# Side-chain swaps in a minibinder against ribosome-binding factor A

The starting design was a 94-residue helical minibinder against ribosome-binding factor A from Limosilactobacillus reuteri subsp. reuteri. All structures and binding effects came from a computational model, not from measurement.

Target sequence: MPSKQYRVDRLAQEIQKDVDEILLKRVRDPRVQNVTITGVDVTGDLQQATIYYSILSDLASDAEKAQAGLDKATGLIRSELGARLNIFKTPEIKFVRDPSVAYGSRIDQLINDLHKKEK

Starting design: GLEEADLEGLKDILREIAANFREDGDDLSTDAAEQILSLADQVRSPEDFEAFKAEANRIQAALEGQVDEADFIFFTFMTQRRFYDVDQKIAARQ

Predicted complex (target, then binder):
């Protein structure tokens, strides 16, 4: 098990470095210019990668724009990753906003909702 | 050109990969990684590196269907990434 987890973690680190560079140098969509990659999870078969990101803005519209821009750029980013690797099996990728931010906000909302529901 | 230091990342990852596969008892992948590492020690020029990559690719391709598919994906991803890195360093000196 440690050997297999090592490979998953090591590949995730490599993908993060490559995606960071591709976003900086190859993706021109203004909606993704303030995106920071916060982590990558790779499936055990190494064929799927979930790429987590954050943005500095608090605006919901900026979050929606970032997600839309990353979704549109997914094909380009995967293609750039594959070109660097000269292999047929480039992982499928998807972008997901960092759940730690969403989790914290949901907990705060639940606490507020409980206080509003007095008996 | 090509400097000895340009190959350190590639050699380091091959040692890491070989040790990791050896821990699993995957002798085919271990032997392939060690063979490629040995060939990397003989590279002195960009022309040597092109020949090296061709042979390394042949060695890795022989593993397809003979080892676990995820392990094959890992091995090729990690080594091809390092081939790309060395190519970038060679290009920067042209």
């Amino acid at each position: 098990m440690p050997s297999k987890q090592y490979r998953v973690d090591r590949l995730a680190q490599e993908i993060q470095k490559d995606v960071d560079e591709i976003l900086l140098k190859r993706v021109r969509d203004p909606r993704v210019q303030n995106v920071t990659i916060t982590g990558v999870d790779v499936t055990g078969d190494l064929q799927q990668a979930t790429i987590y990101y954050s943005i500095l803005s608090d605006l919901a519209s900026d979050a929606e724009k970032a997600q839309a821009g990353l979704d549109k750029a997914t094909g380009l980013i995967r293609s750039e990753l594959g070109a660097r690797l000269n292999i047929f099996k480039t992982p499928e990728i998807k972008f997901v906003r960092d759940p730690s931010v969403a989790y914290g906000s949901r907990i705060d909302q639940l606490i507020n909702d409980l206080h509003k529901k007095e008996k | 050109g090509l400097e000895e230091a340009d190959l350190e990342g590639l050699k380091d990852i091959l040692r890491e990969i070989a040790a990791n596969f050896r821990e699993d008892g995957d002798d085919l992948s271990t032997d392939a990684a060690e063979q490629i590492l040995s060939l990397a020690d003989q590279v002195r020029s960009p022309e040597d590196f092109e020949a090296f990559k061709a042979e390394a690719n042949r060695i890795q391709a022989a593993l397809e269907g003979q080892v676990d598919e995820a392990d094959f994906i890992f091995f090729t991803f990690m080594t091809q990434r390092r081939f790309y890195d060395v190519d970038q360093k060679i290009a920067a000196r042209q």

The binder sat on the target mainly through helix 4. Its Ala70 and Ile73 lay against the loop around target Leu46, and its Phe77 reached a hydrophobic patch formed by target Leu11, Ile15, Leu85 and Pro91. Further along, binder Arg81 and Arg82 paired with target Asp18 and Glu14. Helix 1 supplied a polar flank, where binder Glu16 and Asp24 formed salt bridges with target Arg10 and Arg7.

## Trial 1: Phe77 to Tyr

Swapping Phe77 to Tyr in helix 4 was predicted to strengthen binding. The ring stayed against target Leu11, Glu14, Ile15 and Leu85, traded Pro91 for Ile87, and gained a hydrogen bond to target Asp18. The hydroxyl probably added a polar anchor at little cost to packing. This became the working design.

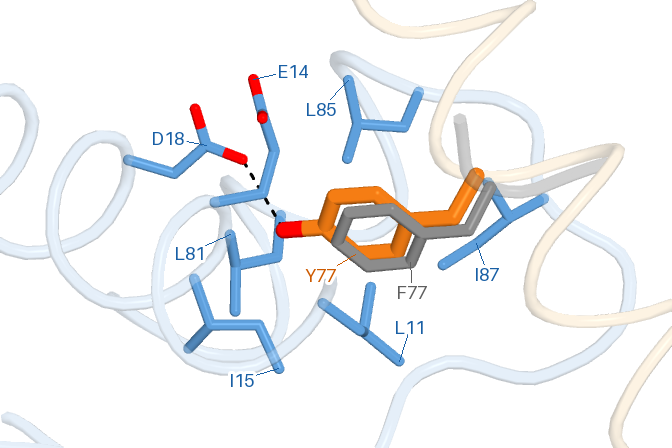
Phe77 to Tyr, with the old side chain gray, the new one orange and target residues, including Leu11, Ile15 and Asp18, blue. In every panel, a dashed line is a polar contact in that particular model; the discussion ignores those that don't recur across predictions.

## Trial 2: Tyr84 to Trp

Changing Tyr84 to Trp, further along helix 4, left computed binding about the same. Either ring rested on target Arg84, so the larger aromatic surface seemed to add little. The working design kept Tyr84.

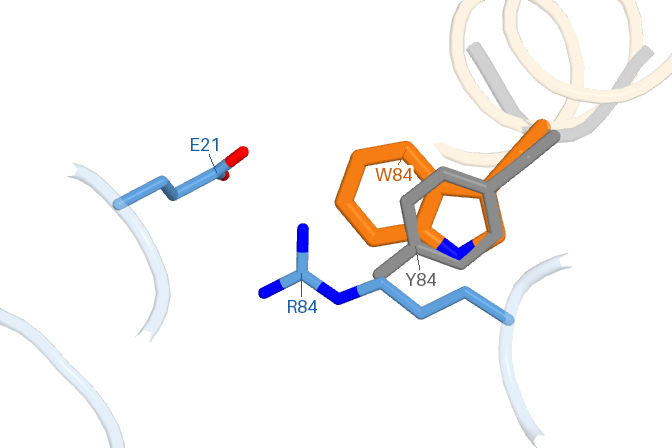
Tyr84 to Trp beside target Glu21 and Arg84.

## Trial 3: Asp24 to Glu

With Asp24 to Glu in helix 1, predicted binding was much weaker. Aspartate had hydrogen-bonded to target Ser3 and paired with Arg7, whereas glutamate found no lasting partner. Binder Asn20 and Phe21 also lost contacts with target Arg7. The charge was unchanged, so the extra methylene probably misplaced the carboxylate. The swap was dropped.

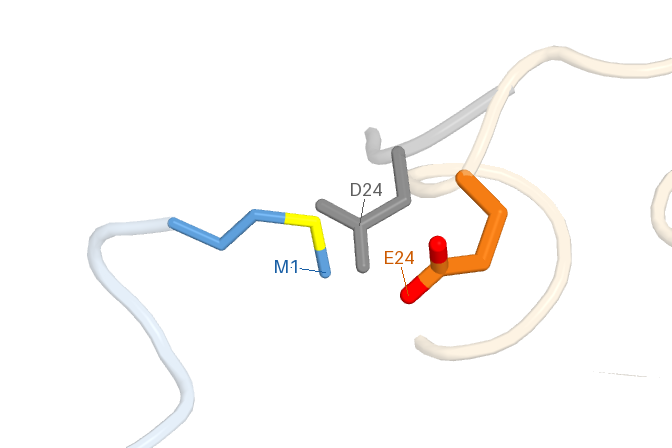
Asp24 to Glu near target Met1, with the old binder overlaid on the new pose.

## Trial 4: Gln60 to Met and Tyr84 to Trp

Together, Gln60 to Met in helix 3 and Tyr84 to Trp in helix 4 scored above the working design. Gln60 had made no stable contact, and Met60 only grazed target Phe88. Trp84 kept the contact with target Arg84 and added Leu85. Elsewhere, binder Asn57 met target Phe88, while binder Glu64 and Phe72 engaged target Lys89.

Since Trp84 alone had made little difference, the gain may have come from Met60 or from the combination, perhaps by settling the binder against that target loop. Both swaps were carried forward.

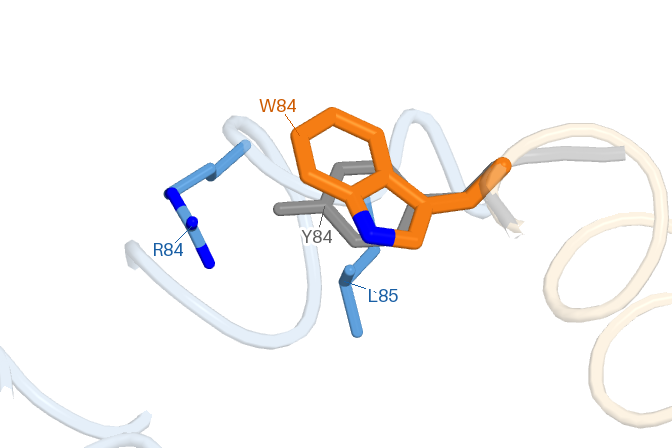
Tyr84 to Trp beside target Arg84 and Leu85.

## Trial 5: Asp71 to Glu

Predicted binding held steady after Asp71 to Glu in helix 4. A salt bridge to target Arg7 dwindled to a glancing contact, and binder Asp24 and Asp68 lost their bridges too. New hydrogen bonds involving backbone atoms, between helix 1 and target Ser3 and Arg7, may have compensated. Asp71 stayed.

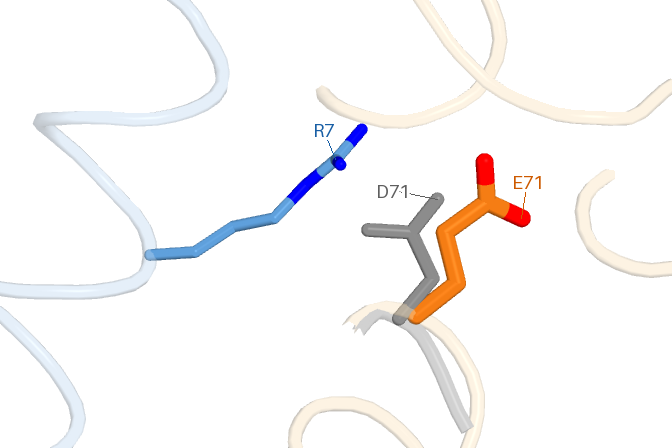
Asp71 to Glu beside target Arg7.

## Trial 6: Ala70 to Asn

Computed binding went down sharply with Ala70 to Asn, near the start of helix 4. Asparagine kept alanine's contacts with target Asp45 and Leu46 and added a hydrogen bond to the backbone of target Gly44. These contacts did not explain the loss, although crowding or the cost of burying an amide could have. The swap was discarded.

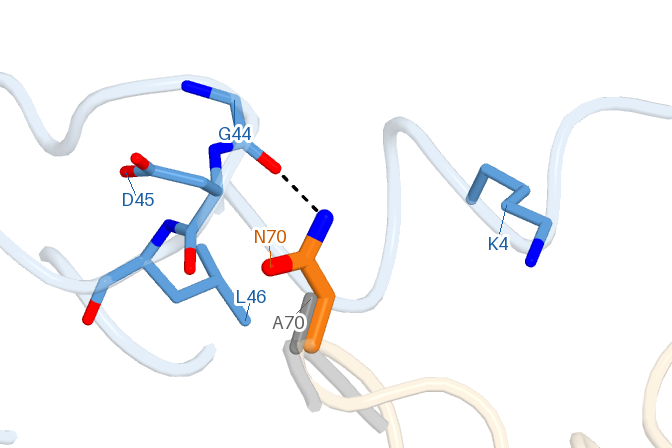
Ala70 to Asn among target Lys4, Gly44, Asp45 and Leu46.

## Trial 7: Ala70 to Trp

Ala70 to Trp scored far below the working design. Instead of resting on target Asp45 and Leu46, the indole reached target Lys4, Arg7, Val8, Leu11 and Gly44. Binder Asn57 and Ala61 came off target Phe88, and binder Glu64 lost target Lys89. With both polar and aromatic replacements faring poorly, small size appeared to matter here, and alanine remained.

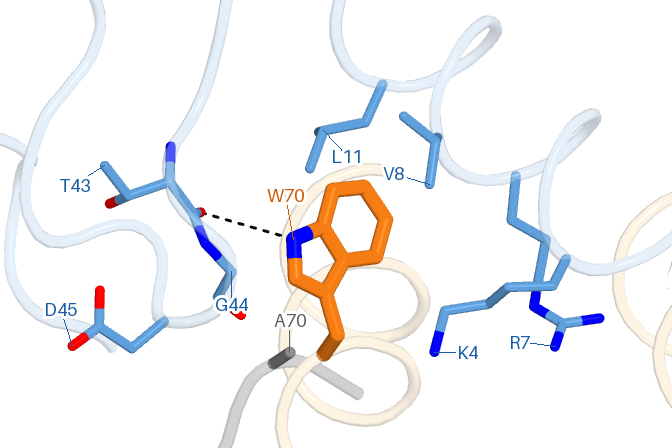
Ala70 to Trp near target Lys4, Arg7, Val8, Leu11 and Gly44.

## Trial 8: Pro46 to Val

The design carrying Pro46 to Val in helix 3 was predicted to bind more weakly. Neither residue made sustained contact with the target, though binder Gln80 lost its packing against target Ile87 and its hydrogen bond to the Phe88 backbone. The effect was presumably indirect, perhaps through the binder's fold. Proline was retained.

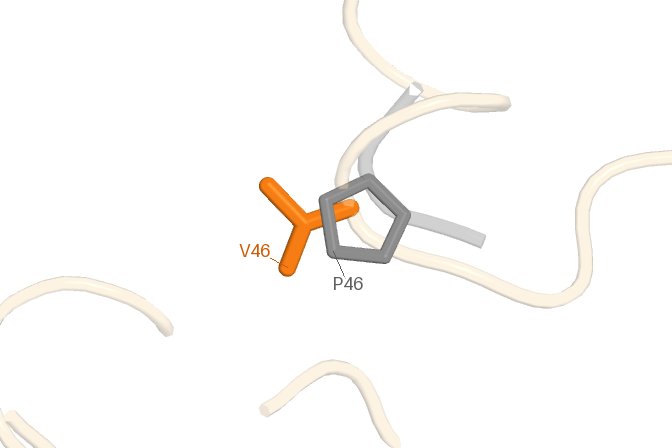
Pro46 to Val, with no target residue near enough to draw.

## Trial 9: Thr76 to Trp

Swapping Thr76 to Trp in helix 4 was predicted to weaken binding greatly. Threonine had rested on target Phe88. Tryptophan instead lay against target Asn86 and Ile87 and hydrogen-bonded to the backbone of Leu85 and Asn86. Binder Asn57, Ala61 and Glu64 lost their contacts with target Phe88 or Lys89, suggesting that the bulky ring disturbed the fit against this loop. Thr76 stayed.

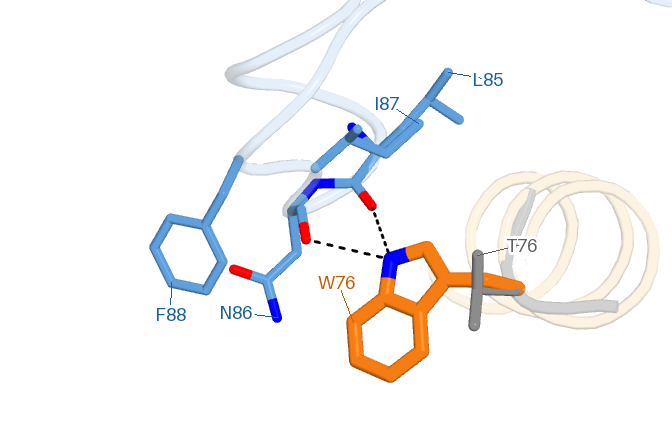
Thr76 to Trp beside target Leu85, Asn86, Ile87 and Phe88.

## Trial 10: Ile73 to Glu

After Ile73 to Glu in helix 4, computed binding went down. Isoleucine had touched target Leu46 and Lys89. Glutamate gave up Leu46 and formed a salt bridge with Lys89, while binder Glu64 lost its own bridge to that lysine. Hydrophobic packing was apparently spent merely to relocate an ion pair. The swap was not kept.

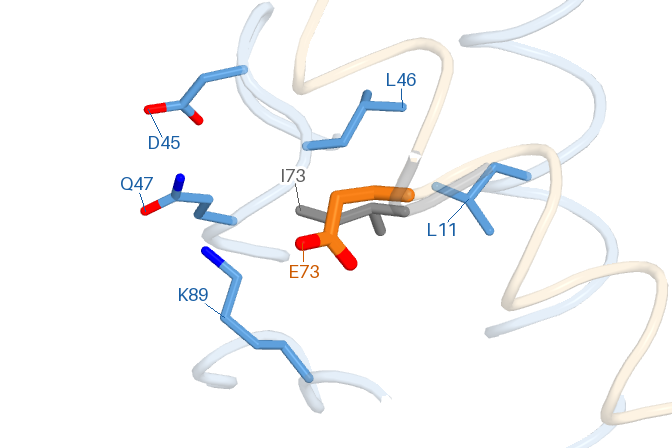
Ile73 to Glu near target Leu46, Gln47 and Lys89.

## Trial 11: Glu16 to Asp and Glu64 to Trp

Combining Glu16 to Asp in helix 1 with Glu64 to Trp in a loop made predicted binding far weaker. The shorter Asp16 lost the salt bridge to target Arg10 and the hydrogen bond to Tyr6, which it now only brushed. Trp64 lay against target Lys89 but could not pair with its charge. Either loss could have mattered, and neither swap was adopted.

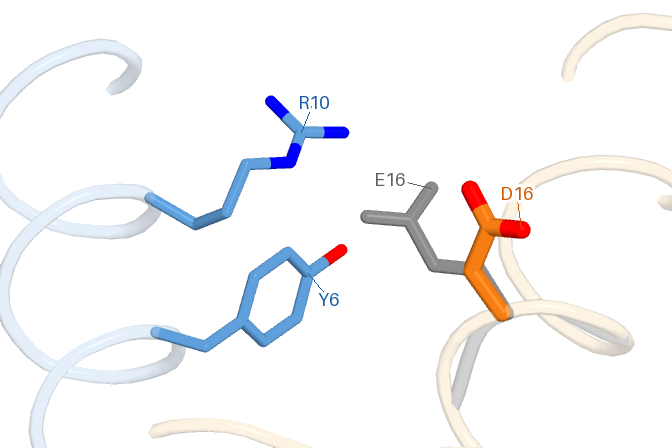
Glu16 to Asp beside target Tyr6 and Arg10.

## Trial 12: Glu23 to Lys and Phe72 to Val

The pair Glu23 to Lys in helix 1 and Phe72 to Val in helix 4 scored below the working design. Lys23 lost glutamate's hydrogen bond to target Ser3. Val72 touched target Phe88 instead of Lys89, and binder Asn57, Ala61 and Glu64 disengaged from that loop. The effects of the two swaps could not be separated, and both were dropped.

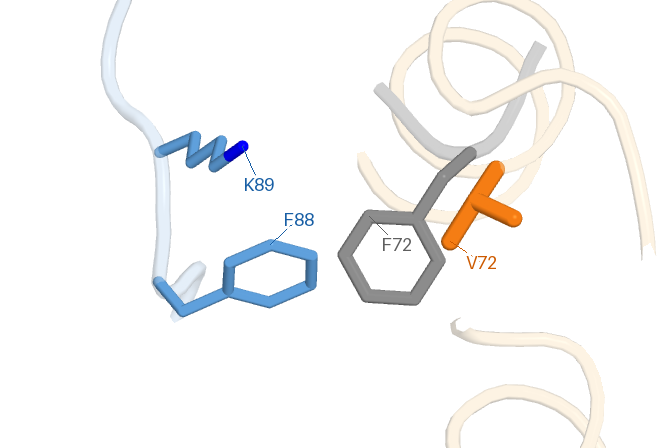
Phe72 to Val beside target Phe88 and Lys89.

## Trial 13: Tyr77 to Leu

Tyr77 to Leu sent computed binding steeply down. Leucine still touched target Leu11 and picked up Leu85, Asn86 and Pro91, but lost target Glu14, Ile15, Ile87 and the hydrogen bond to Asp18. Hydrophobicity alone seemed a poor substitute for tyrosine's reach and hydroxyl. Tyr77 remained.

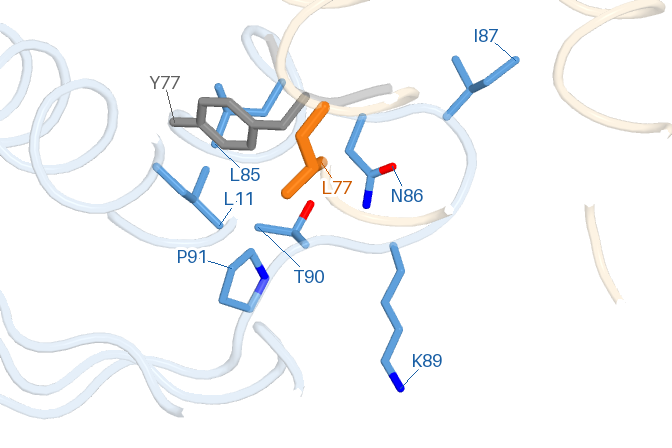
Tyr77 to Leu among target Leu11, Leu85, Asn86 and Pro91.

## Trial 14: Arg81 to Met

With Arg81 to Met in helix 4, the design was predicted to bind more tightly. Arginine's salt bridges to target Asp18 and Glu21 gave way to methionine packing against target Asp18, Arg84 and Leu85. Binder Tyr77 also gained packing against target Asp18, and binder Met60 against target Phe88. A flexible, neutral chain may have suited a spot beside both a leucine and a positive charge better than arginine did. Met81 joined the working design.

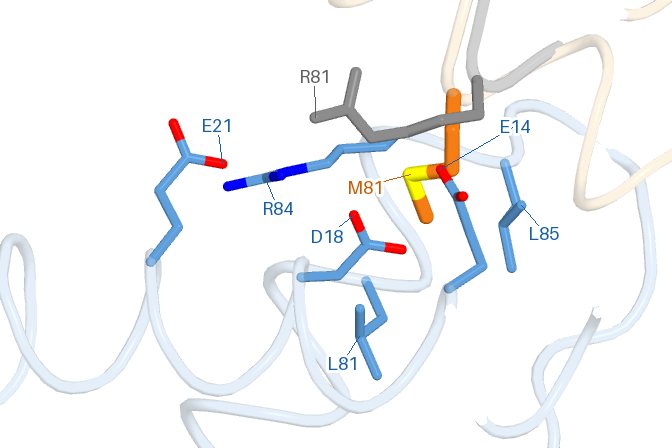
Arg81 to Met among target Asp18, Glu21, Arg84 and Leu85.

## Trial 15: Asp85 to Leu

Asp85 to Leu, late in helix 4, scored about level with the working design. The salt bridge to target Lys17 disappeared, and leucine made no lasting contact in its place. That peripheral ion pair probably contributed little. The working design was left unchanged.

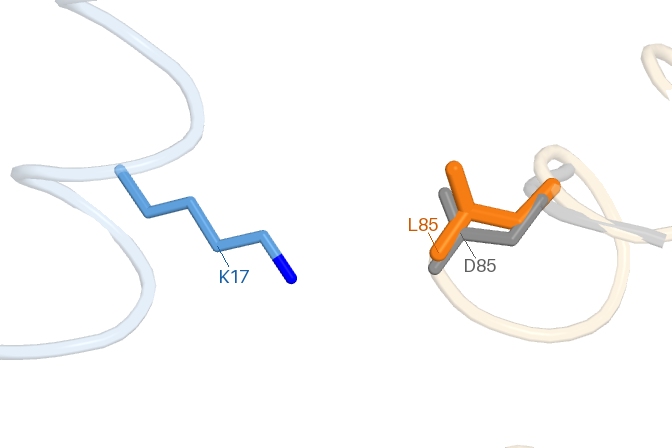
Asp85 to Leu near target Lys17.

## Trial 16: Glu69 to Arg

Changing Glu69 to Arg at the start of helix 4 was predicted to weaken binding. Glutamate had paired with target Lys89, whereas arginine only skimmed target Gln47. Binder Met60, Ala61 and Phe72 also came away from target Phe88. A positive charge probably suited the lysine-bearing loop poorly, and Glu69 was kept.

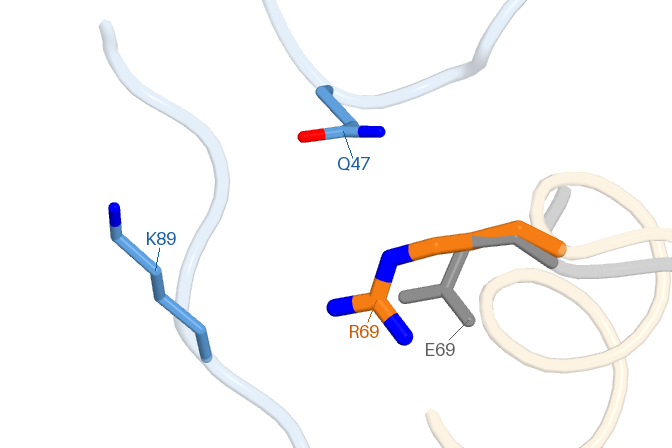
Glu69 to Arg near target Gln47 and Lys89.

## Trial 17: Tyr77 to Ile

Following Tyr77 to Ile, predicted binding was weaker. Isoleucine held on to target Leu11, Leu85 and Pro91 but did not reach Glu14, Ile15 or Asp18. Like leucine, it seemed to fill only part of the site, and it offered no side-chain hydrogen bond. The swap was set aside.

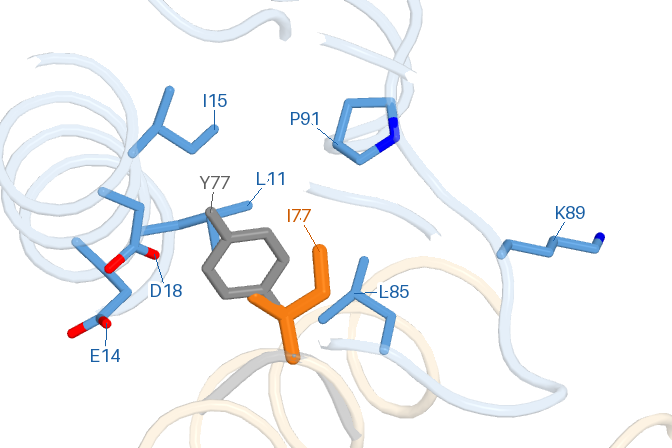
Tyr77 to Ile among target Leu11, Asp18, Leu85 and Pro91.

## Trial 18: Tyr77 to Trp

The Tyr77 to Trp variant was predicted to bind much more weakly. Tryptophan kept a hydrogen bond to target Asp18 and reached target Leu81, but no longer packed against Glu14 or Asp18. Binder Ile73 also lost target Lys89. The hydrogen bond was evidently not enough, and the wider ring may have fitted the site poorly. Tyrosine stayed.

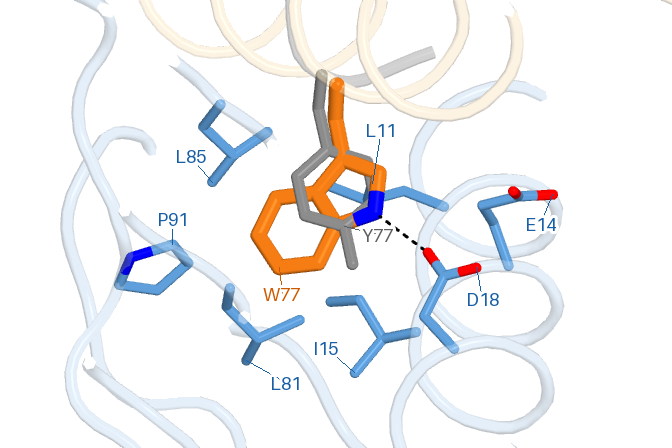
Tyr77 to Trp among target Leu11, Ile15, Asp18, Leu81 and Leu85.

## The final design

The best design was the one from trial 14, carrying Gln60 to Met, Phe77 to Tyr, Arg81 to Met and Tyr84 to Trp. It scored far above the starting design, and its interface was predicted with confidence.

Final sequence: GLEEADLEGLKDILREIAANFREDGDDLSTDAAEQILSLADQVRSPEDFEAFKAEANRIMAALEGQVDEADFIFFTYMTQMRFWDVDQKIAARQ

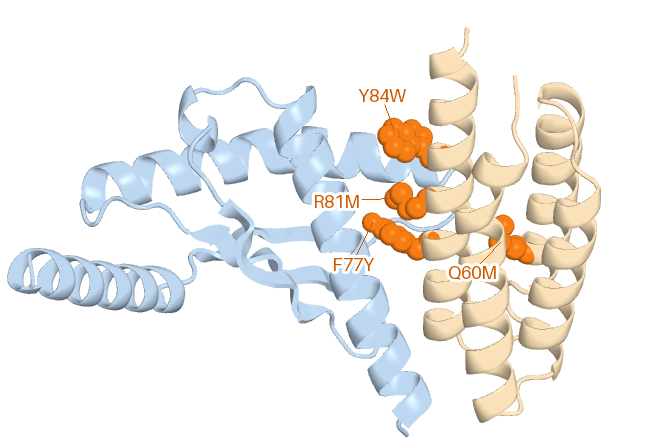
The final complex, with the target pale blue, the binder pale orange and the side chains that differ from the start as orange spheres.

## What the predictions favored

Binder helix 4 carried the interface. At position 77 the predictions favored tyrosine over phenylalanine, leucine, isoleucine and tryptophan, probably because it both fitted against target Leu11 and Ile15 and bonded to Asp18. They also preferred small side chains at binder positions 70 and 76, a hydrophobic one at 73, and methionine over arginine at 81. Binder Met60 and Trp84, which ended up against target Phe88 and Arg84 respectively, were favored as a pair.

Around this core, the predictions favored acids facing the target's basic residues: binder Asp24 against target Arg7, binder Glu69 against target Lys89 and, less certainly, binder Glu16 against target Arg10. The salt bridges from binder Asp71 and Asp85 appeared more dispensable.

The changes to avoid in the binder were added bulk at 70 or 76, an acid at 73, a longer acid at 24, a positive charge at 69 and valine in place of Pro46. A new hydrogen bond or salt bridge did not by itself ensure stronger predicted binding, which seemed to depend on the side chain also fitting the space available.